Nanobody designs against a glutaredoxin

The starting design is a nanobody with this sequence: EVQLVESGGRLVRTGGSLRLSCAASGFDIDDYIMGWFRQAPGKEREVVAAILVSKGKTWHADSVKGRFTISRDNAKNTVYLQMNSLKPEDTAVYYCAAIDTGGDAEFLLDYWGQGTQVTVSS

Its target is a glutaredoxin from Pseudomonadota: MKPVTLYSTSHCPYCVNAKSLLARKGVTPNEIDVGSSPQALAQMMERTRRRTVPQIYIGELHVGGFDDLAALERRGELDGLLQG

Folding the sequences together gives this model.
Amino acid sequence: MKPVTLYSTSHCPYCVNAKSLLARKGVTPNEIDVGSSPQALAQMMERTRRRTVPQIYIGELHVGGFDDLAALERRGELDGLLQG
Amino acid sequence: EVQLVESGGRLVRTGGSLRLSCAASGFDIDDYIMGWFRQAPGKEREVVAAILVSKGKTWHADSVKGRFTISRDNAKNTVYLQMNSLKPEDTAVYYCAAIDTGGDAEFLLDYWGQGTQVTVSS
């Protein structure tokens, strides 16, 4: 299984949805709380050029947010990306 | 009503110093990560410094580390950017922004100021 990184905040419904989808695949992401760390927030924004959460990586692949993760699942692509 | 008002931008010589201020109204900066961003002509807006106001935890971009310092004054509901050893490449419009750390919104940067121009001459 490829490592999954999730940039999140403590009050983020789409982050909850992303974690739920990943949990159904047996994946617990490495969660980075950008709301408690200016460094983590700045790194997310520089890395992704986005100012939204969630932001999801599978390995080094930037998936995007929850809608992007869900789209991968609907297309049947998510399992393959997780396994590598 | 939420407002962020930047001030203090002006023309300075290379090597000079300048302090920018961002006065916030309509919300308490203690509940936010506050950030300074800059946008040079023809470039995308980039984050240069940020502070988790409640804990005083700061971050500075590598391009400005050691030269710029973000700080806060909770009594004035204001954040500052002390800019030392200024270079021509620091020329930009500087923006203050508030990043909601506790809300339900997926957009983190909901509040922006109008910007203040900093010009560093050679």
């Amino acid at each position: 299984m490829k490592p999954v990184t999730l940039y999140s905040t403590s009050h983020c419904p789409y982050c909850v949805n992303a974690k739920s989808l990943l949990a159904r695949k047996g994946v617990t992401p490495n969660e980075i709380d950008v709301g408690s760390s200016p460094q983590a927030l700045a790194q997310m924004m520089e890395r992704t050029r986005r100012r939204t959460v969630p932001q999801i990586y599978i390995g080094e692949l930037h998936v995007g947010g929850f809608d992007d993760l869900a789209a991968l699942e609907r297309r049947g692509e998510l399992d393959g990306l997780l396994q590598g | 009503e939420v407002q962020l008002v930047e001030s203090g931008g002006r023309l300075v010589r290379t090597g000079g110093s300048l302090r920018l201020s961002c006065a916030a109204s309509g919300f308490d900066i203690d509940d936010y990560i506050m950030g300074w961003f800059r946008q040079a002509p023809g470039k995308e807006r980039e984050v240069v410094a940020a502070i988790l106001v409640s804990k005083g935890k700061t971050w500075h971009a590598d391009s400005v580390k050691g030269r710029f310092t973000i700080s806060r004054d909770n009594a004035k509901n204001t954040v500052y950017l002390q800019m030392n050893s200024l270079k021509p490449e620091d020329t930009a419009v500087y923006y203050c922004a508030a990043i909601d750390t506790g809300g339900d919104a997926e957009f983190l940067l909901d509040y922006w100021g109008q910007g203040t121009q900093v010009t560093v001459s050679s």

The binder's CDR1, CDR2 and nearby framework cover the target from Gly35 to Glu46, while CDR3 reaches the target's Arg51 to Val53 loop, Pro13 and Tyr14. All structures and binding effects here are computed, not measured. Numbering is sequential along each chain. Swapped residues belong to the binder, and the residues they touch belong to the target. Each candidate derives from the best design so far, called the parent sequence.

1. Where does a candidate land with leucine in place of Trp59, which touches Pro38, Gln39, Ala42 and Glu46, and glutamate in place of Thr101, which touches Gly35? It is predicted far below the parent sequence, with no reliable placement on the target. Losing the broad aromatic ring may contribute, but the swaps are not separated.

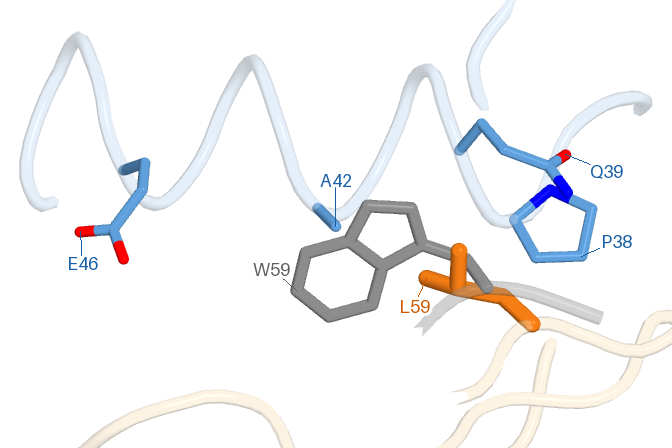
Leucine (orange) in place of binder Trp59 (gray), with target Pro38, Gln39, Ala42 and Glu46 (blue). Here and below, any dashes link polar atoms that lie close in one sampled model; the text counts only contacts that most of the models share.

2. Which is predicted to bind more tightly, the parent sequence or a candidate with phenylalanine in place of Leu109, which lies against Met45 and Arg51? Neither, as the predictions look equivalent. The ring meets Leu41 and Met45, and contacts gained and lost elsewhere may cancel.

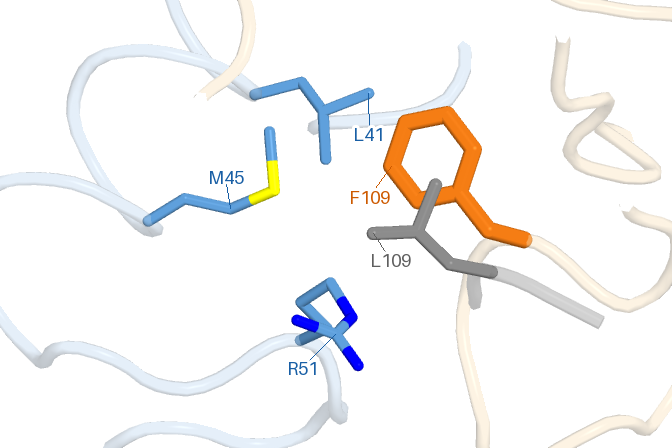
Phenylalanine in place of Leu109, with target Leu41, Met45 and Arg51.

3. Is modelled binding more or less avid with leucine in place of Ile51, which grazes Pro38, and valine in place of Lys57, which touches Pro38 and hydrogen-bonds to Ser36's backbone? It is predicted to be about equally avid. Both keep their Pro38 contacts, and the lost hydrogen bond seems dispensable.

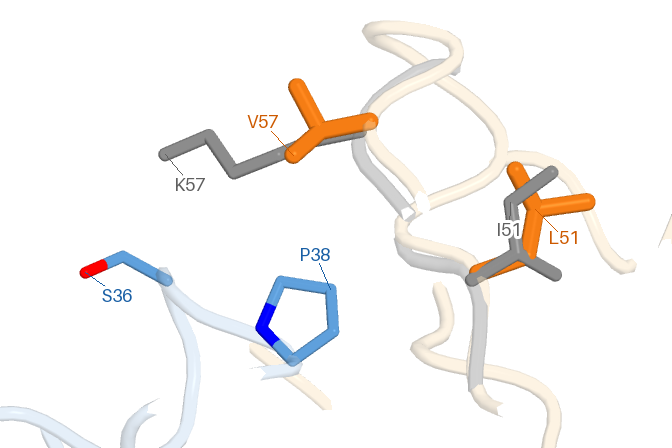
Valine and leucine in place of Lys57 and Ile51, with target Ser36 and Pro38.

4. What happens with serine in place of Thr101, beside Gly35, and histidine in place of Glu106, which touches Tyr14 and pairs backbones with Val53? Predicted binding deteriorates. Ser101 still meets Gly35, but His106 has no lasting contact and binder Leu108 loses Val53, suggesting that CDR3 loosens.

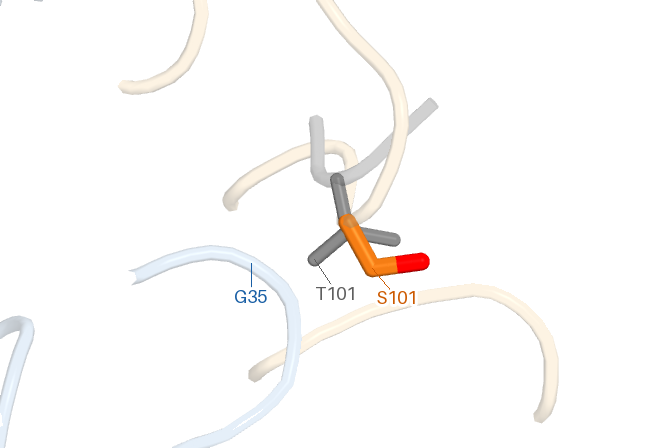
Serine in place of Thr101, with target Gly35.

5. What does computed affinity do with glutamate in place of Lys57, which contacts Ser36 and Pro38, and histidine in place of Ile99, which rests on Leu41? It is predicted to rise, and this becomes the parent sequence. Glu57 keeps Pro38, His99 skims Gly35 and Leu41, and binder Ile33 gains Ser36, Ser37 and Pro38. That reseating may outweigh losses elsewhere, though neither swap can take sole credit.

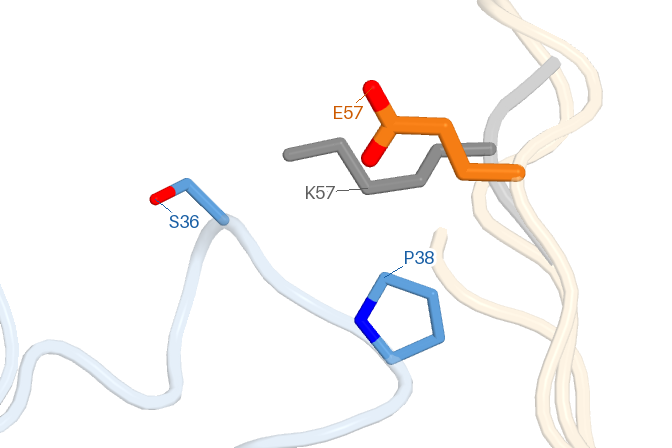
Glutamate in place of Lys57, with target Ser36 and Pro38.

6. Where does a candidate land with isoleucine in place of Thr101, now grazing Gly35, and phenylalanine in place of Leu109, which touches Leu41 and Met45 and hydrogen-bonds through its backbone to Arg51? It is predicted on par with the parent sequence. Both positions keep their contacts, so the extra bulk appears tolerated.

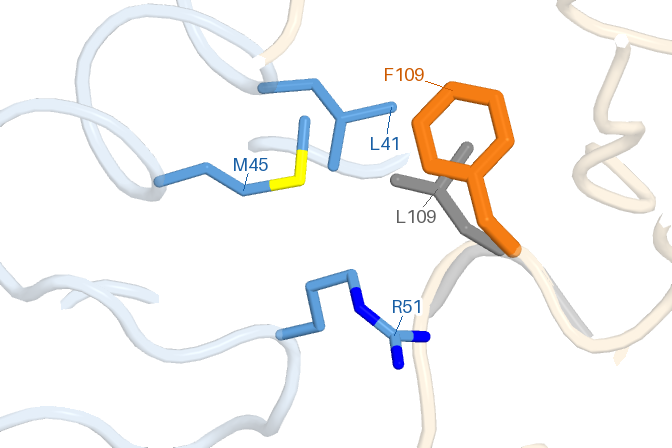
Phenylalanine in place of Leu109, with target Leu41, Met45 and Arg51.

7. Binder Phe107 touches Thr52, while Leu108 nestles among Val34, Leu41, Met44, Arg51 and Val53 and pairs backbones with Arg51. With tryptophan in place of Phe107 and tyrosine in place of Leu108, is the candidate or the parent sequence expected to bind more tightly? The prediction favors the parent sequence. Trp107 makes no stable contact and Tyr108 only rests against Arg51, perhaps because it is too large for leucine's pocket.

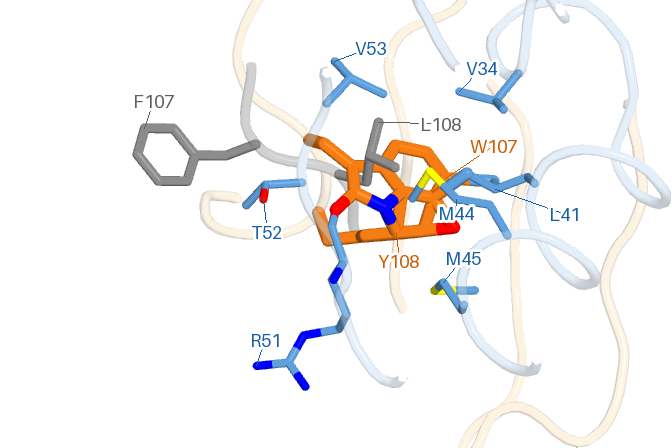
Tyrosine and tryptophan in place of Leu108 and Phe107, with target Val34, Leu41, Met44 and Arg51 to Val53.

8. Is modelled binding more or less avid with phenylalanine in place of Leu52, which touches Pro38, and glutamine in place of Leu108, which fills that pocket? Far less avid, by prediction, and no dependable complex emerges. A polar amide probably suits the greasy pocket poorly, though Phe52 may also interfere.

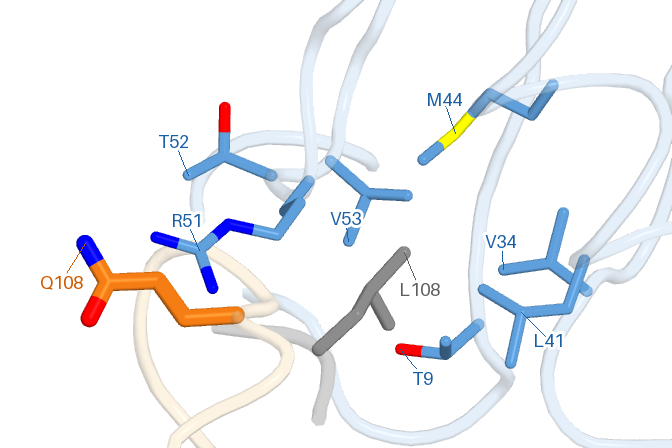
Glutamine in place of Leu108, with target Val34, Leu41, Met44 and Arg51 to Val53.

9. What happens when the current parent sequence carries only phenylalanine in place of Leu109, which contacts Leu41, Met45 and Arg51? Predicted binding stays about level. The same contacts persist, suggesting that either hydrophobic side chain serves here.

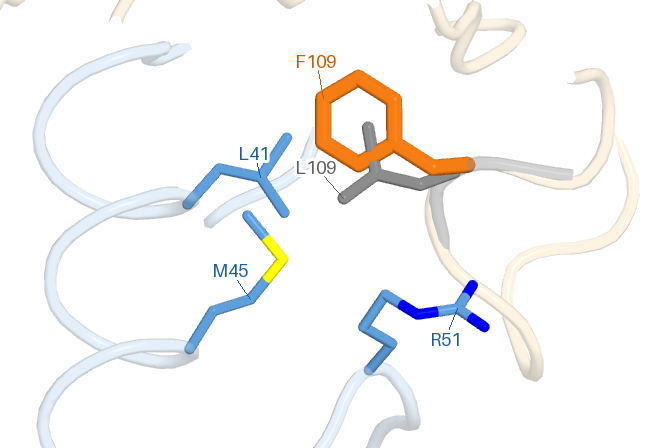
Phenylalanine in place of Leu109, with target Leu41, Met45 and Arg51.

10. What does predicted affinity do with serine in place of Ala105, whose backbone hydrogen-bonds to Thr9 and His11, and glutamate in place of Phe107, which touches Thr52? It is computed to rise, and both swaps are carried forward. Ser105 only brushes Val53, and Glu107 brushes Arg51 and Thr52, while binder Val47 gains Met45 and Leu108 gains Thr52. A negative charge near Arg51 might help, but the contacts do not settle the cause.

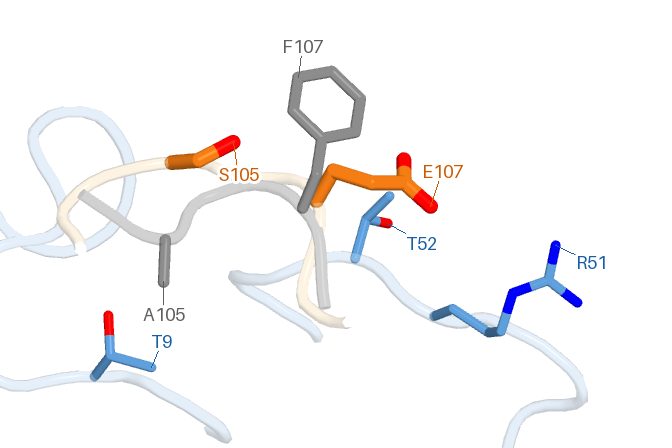
Serine and glutamate in place of Ala105 and Phe107, with target Thr9, Arg51 and Thr52.

11. Where does a candidate land with threonine in place of Glu106, which contacts Tyr14 and Val53, and leucine in place of Asp110, which has no regular partner? It is predicted on par with the parent sequence. Thr106 keeps Tyr14 and the backbone bond to Val53, so glutamate's charge seems unnecessary there.

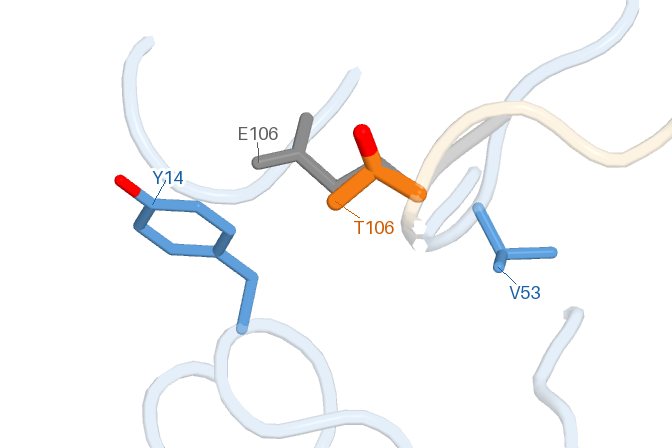
Threonine in place of Glu106, with target Tyr14 and Val53.

12. Which is expected to bind more tightly, the parent sequence or a candidate with valine in place of Trp59, on the target's Pro38 helix, and alanine in place of Leu108, in the pocket? The parent sequence, by a wide predicted margin. The candidate finds no trustworthy position, probably because two broad hydrophobic contacts shrink together.

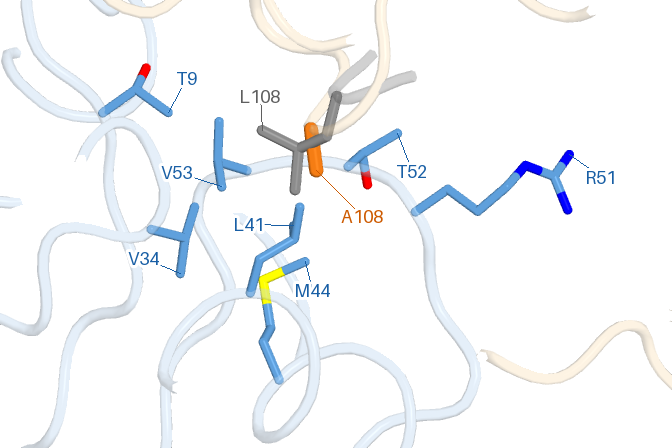
Alanine in place of Leu108, with target Val34, Leu41, Met44 and Arg51 to Val53.

13. Is computed binding more or less avid with aspartate in place of Ala50, which sits against Pro38? It is predicted to be far less avid. Asp50 still touches Pro38, so contacts alone do not explain this. Burying a charge against a nonpolar ring is a plausible cost.

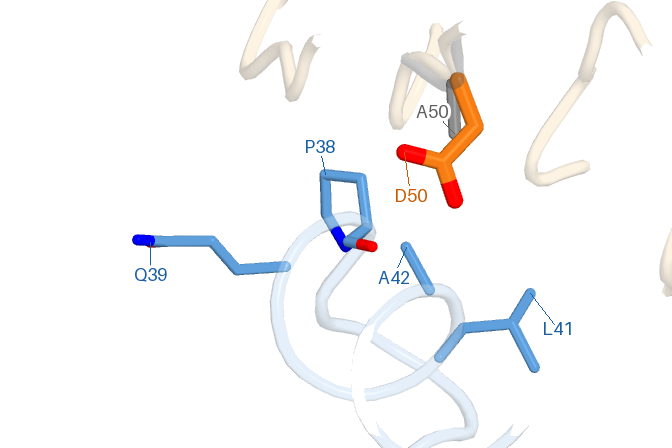
Aspartate in place of Ala50, with target Pro38, Gln39, Leu41 and Ala42.

14. What happens with valine in place of both Ala50, which touches Pro38, and Thr58, which grazes it? Predicted binding deteriorates. Those contacts remain, but binder Ile33 loses Ser37 and Pro38, and His99 loses Gly35. Added bulk at position 50 may push the target away, though Val58 could contribute.

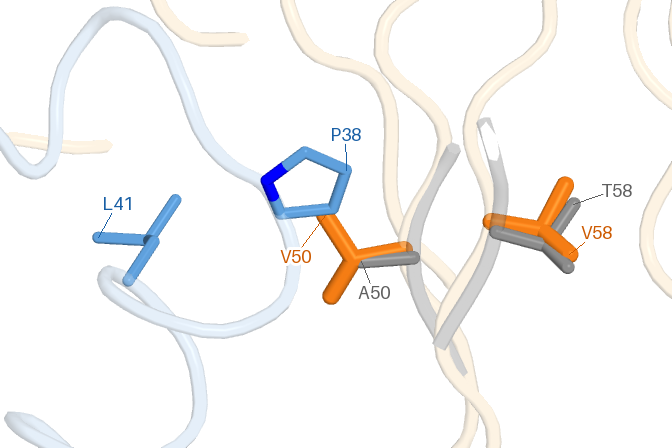
Valines in place of Ala50 and Thr58, with target Pro38 and Leu41.

15. What is affinity predicted to do with only leucine in place of Trp59, which spans Pro38, Gln39, Ala42 and Glu46? Modelled affinity falls. Leu59 no longer reaches Glu46, and other contacts slip, suggesting that tryptophan's breadth helps seat the helix.

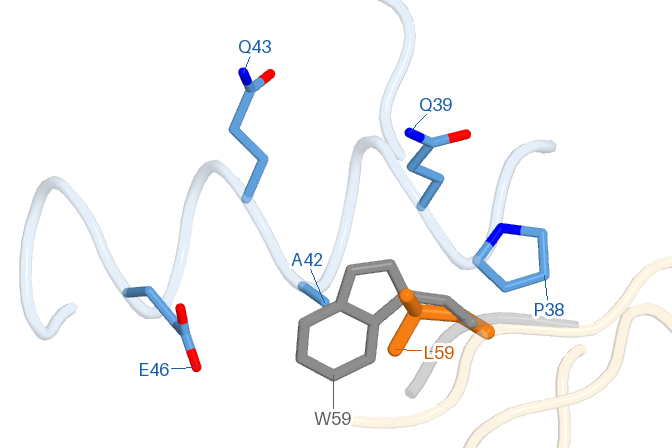
Leucine in place of Trp59, with target Pro38, Gln39, Ala42 and Glu46.

16. Where does a candidate land with histidine in place of Ile33, which lies against Ser36, Ser37, Pro38 and Leu41? It is predicted far below the parent sequence, without a credible docking arrangement. A flat, polar ring probably fits this close-packed spot poorly.

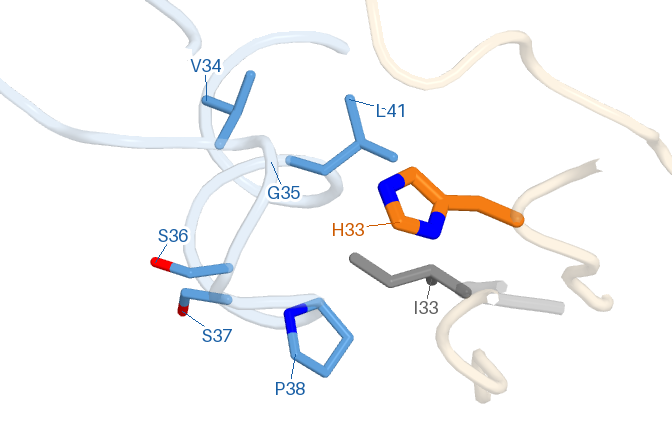
Histidine in place of Ile33, with target Val34 to Pro38 and Leu41.

17. Which is computed to bind more tightly, the parent sequence or a candidate with glycine in place of Leu108, which fills the pocket and pairs backbones with Arg51? Predictions strongly favor the parent sequence. Gly108 merely brushes Thr52 and the backbone bond disappears, implying that leucine's side chain anchors the loop.

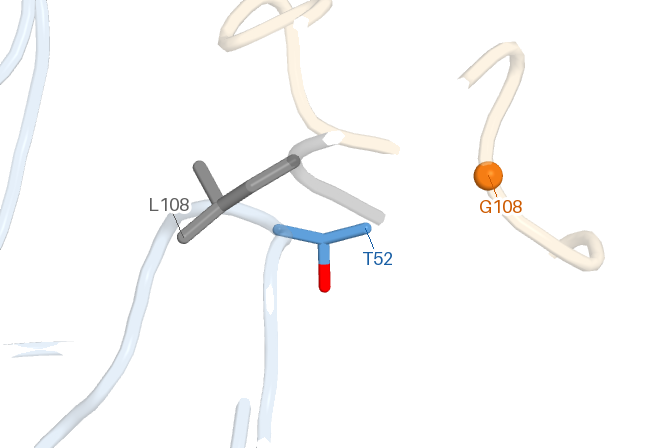
Glycine in place of Leu108, with target Thr52 and the old binder overlaid on the new pose.

18. Is modelled binding more or less avid with phenylalanine in place of Leu109, which now touches Met45 and Arg51? More avid, by prediction, and the swap is kept. Phe109 covers Leu41 and Met45, binder Phe37 gains Arg51, and His99 hydrogen-bonds to Gly35's backbone. Since this swap is neutral in earlier backgrounds, its benefit may depend on the changes at binder positions 105 and 107.

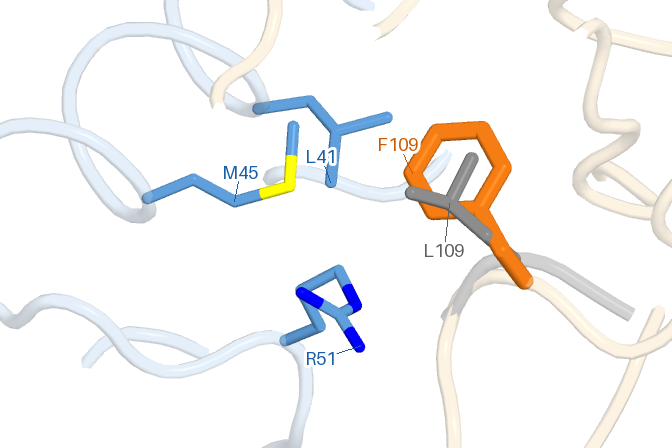
Phenylalanine in place of Leu109, with target Leu41, Met45 and Arg51.

19. What happens with tyrosine in place of Asp104, which touches His11, and leucine in place of Glu106, which touches Tyr14 and pairs backbones with Val53? Predicted binding deteriorates. All those contacts persist, leaving the decline unexplained.

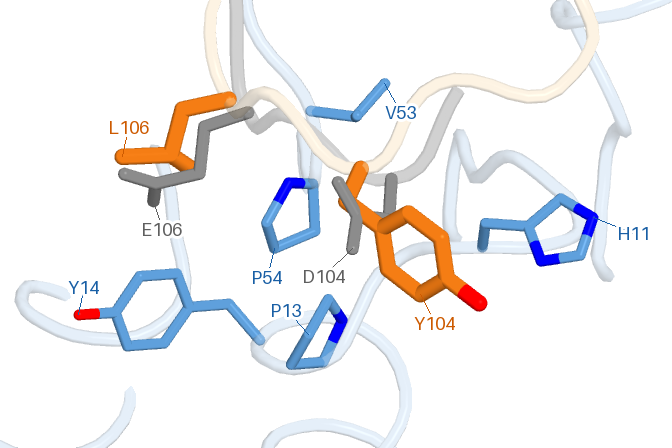
Leucine and tyrosine in place of Glu106 and Asp104, with target His11, Tyr14 and Val53.

The best design is candidate 18, which carries Glu57, His99, Ser105, Glu107 and Phe109 and is predicted to bind far better than the start: EVQLVESGGRLVRTGGSLRLSCAASGFDIDDYIMGWFRQAPGKEREVVAAILVSKGETWHADSVKGRFTISRDNAKNTVYLQMNSLKPEDTAVYYCAAHDTGGDSEELFDYWGQGTQVTVSS

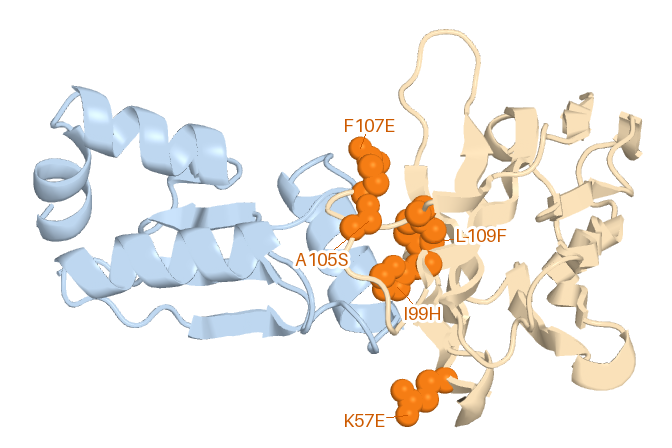
The final complex, with the target pale blue, the binder pale orange and side chains changed from the start as orange spheres.

What does this target want from a binder? The predictions favor a hydrophobic core of well-fitted side chains. Leu108 fills the pocket formed by the target's Val34, Leu41, Met44 and Val53, Trp59 lays a broad ring along the Pro38 helix, and aliphatic Ile33 and small Ala50 sit near that helix's start. Binder positions 106 and 108 pair backbones with the target's Val53 and Arg51, and 106 accepts glutamate or threonine.

Around that core, the predictions favor Glu57 together with His99, Ser105 together with Glu107 and, once those are present, Phe109 over the target's Leu41 and Met45. They disfavor removing the side chain at binder position 108, shrinking Trp59, or placing histidine at 33 or aspartate at 50. Polar or bulkier residues at 108, valine at 50, and histidine or leucine at 106 also look unfavorable, although each appears only alongside another swap.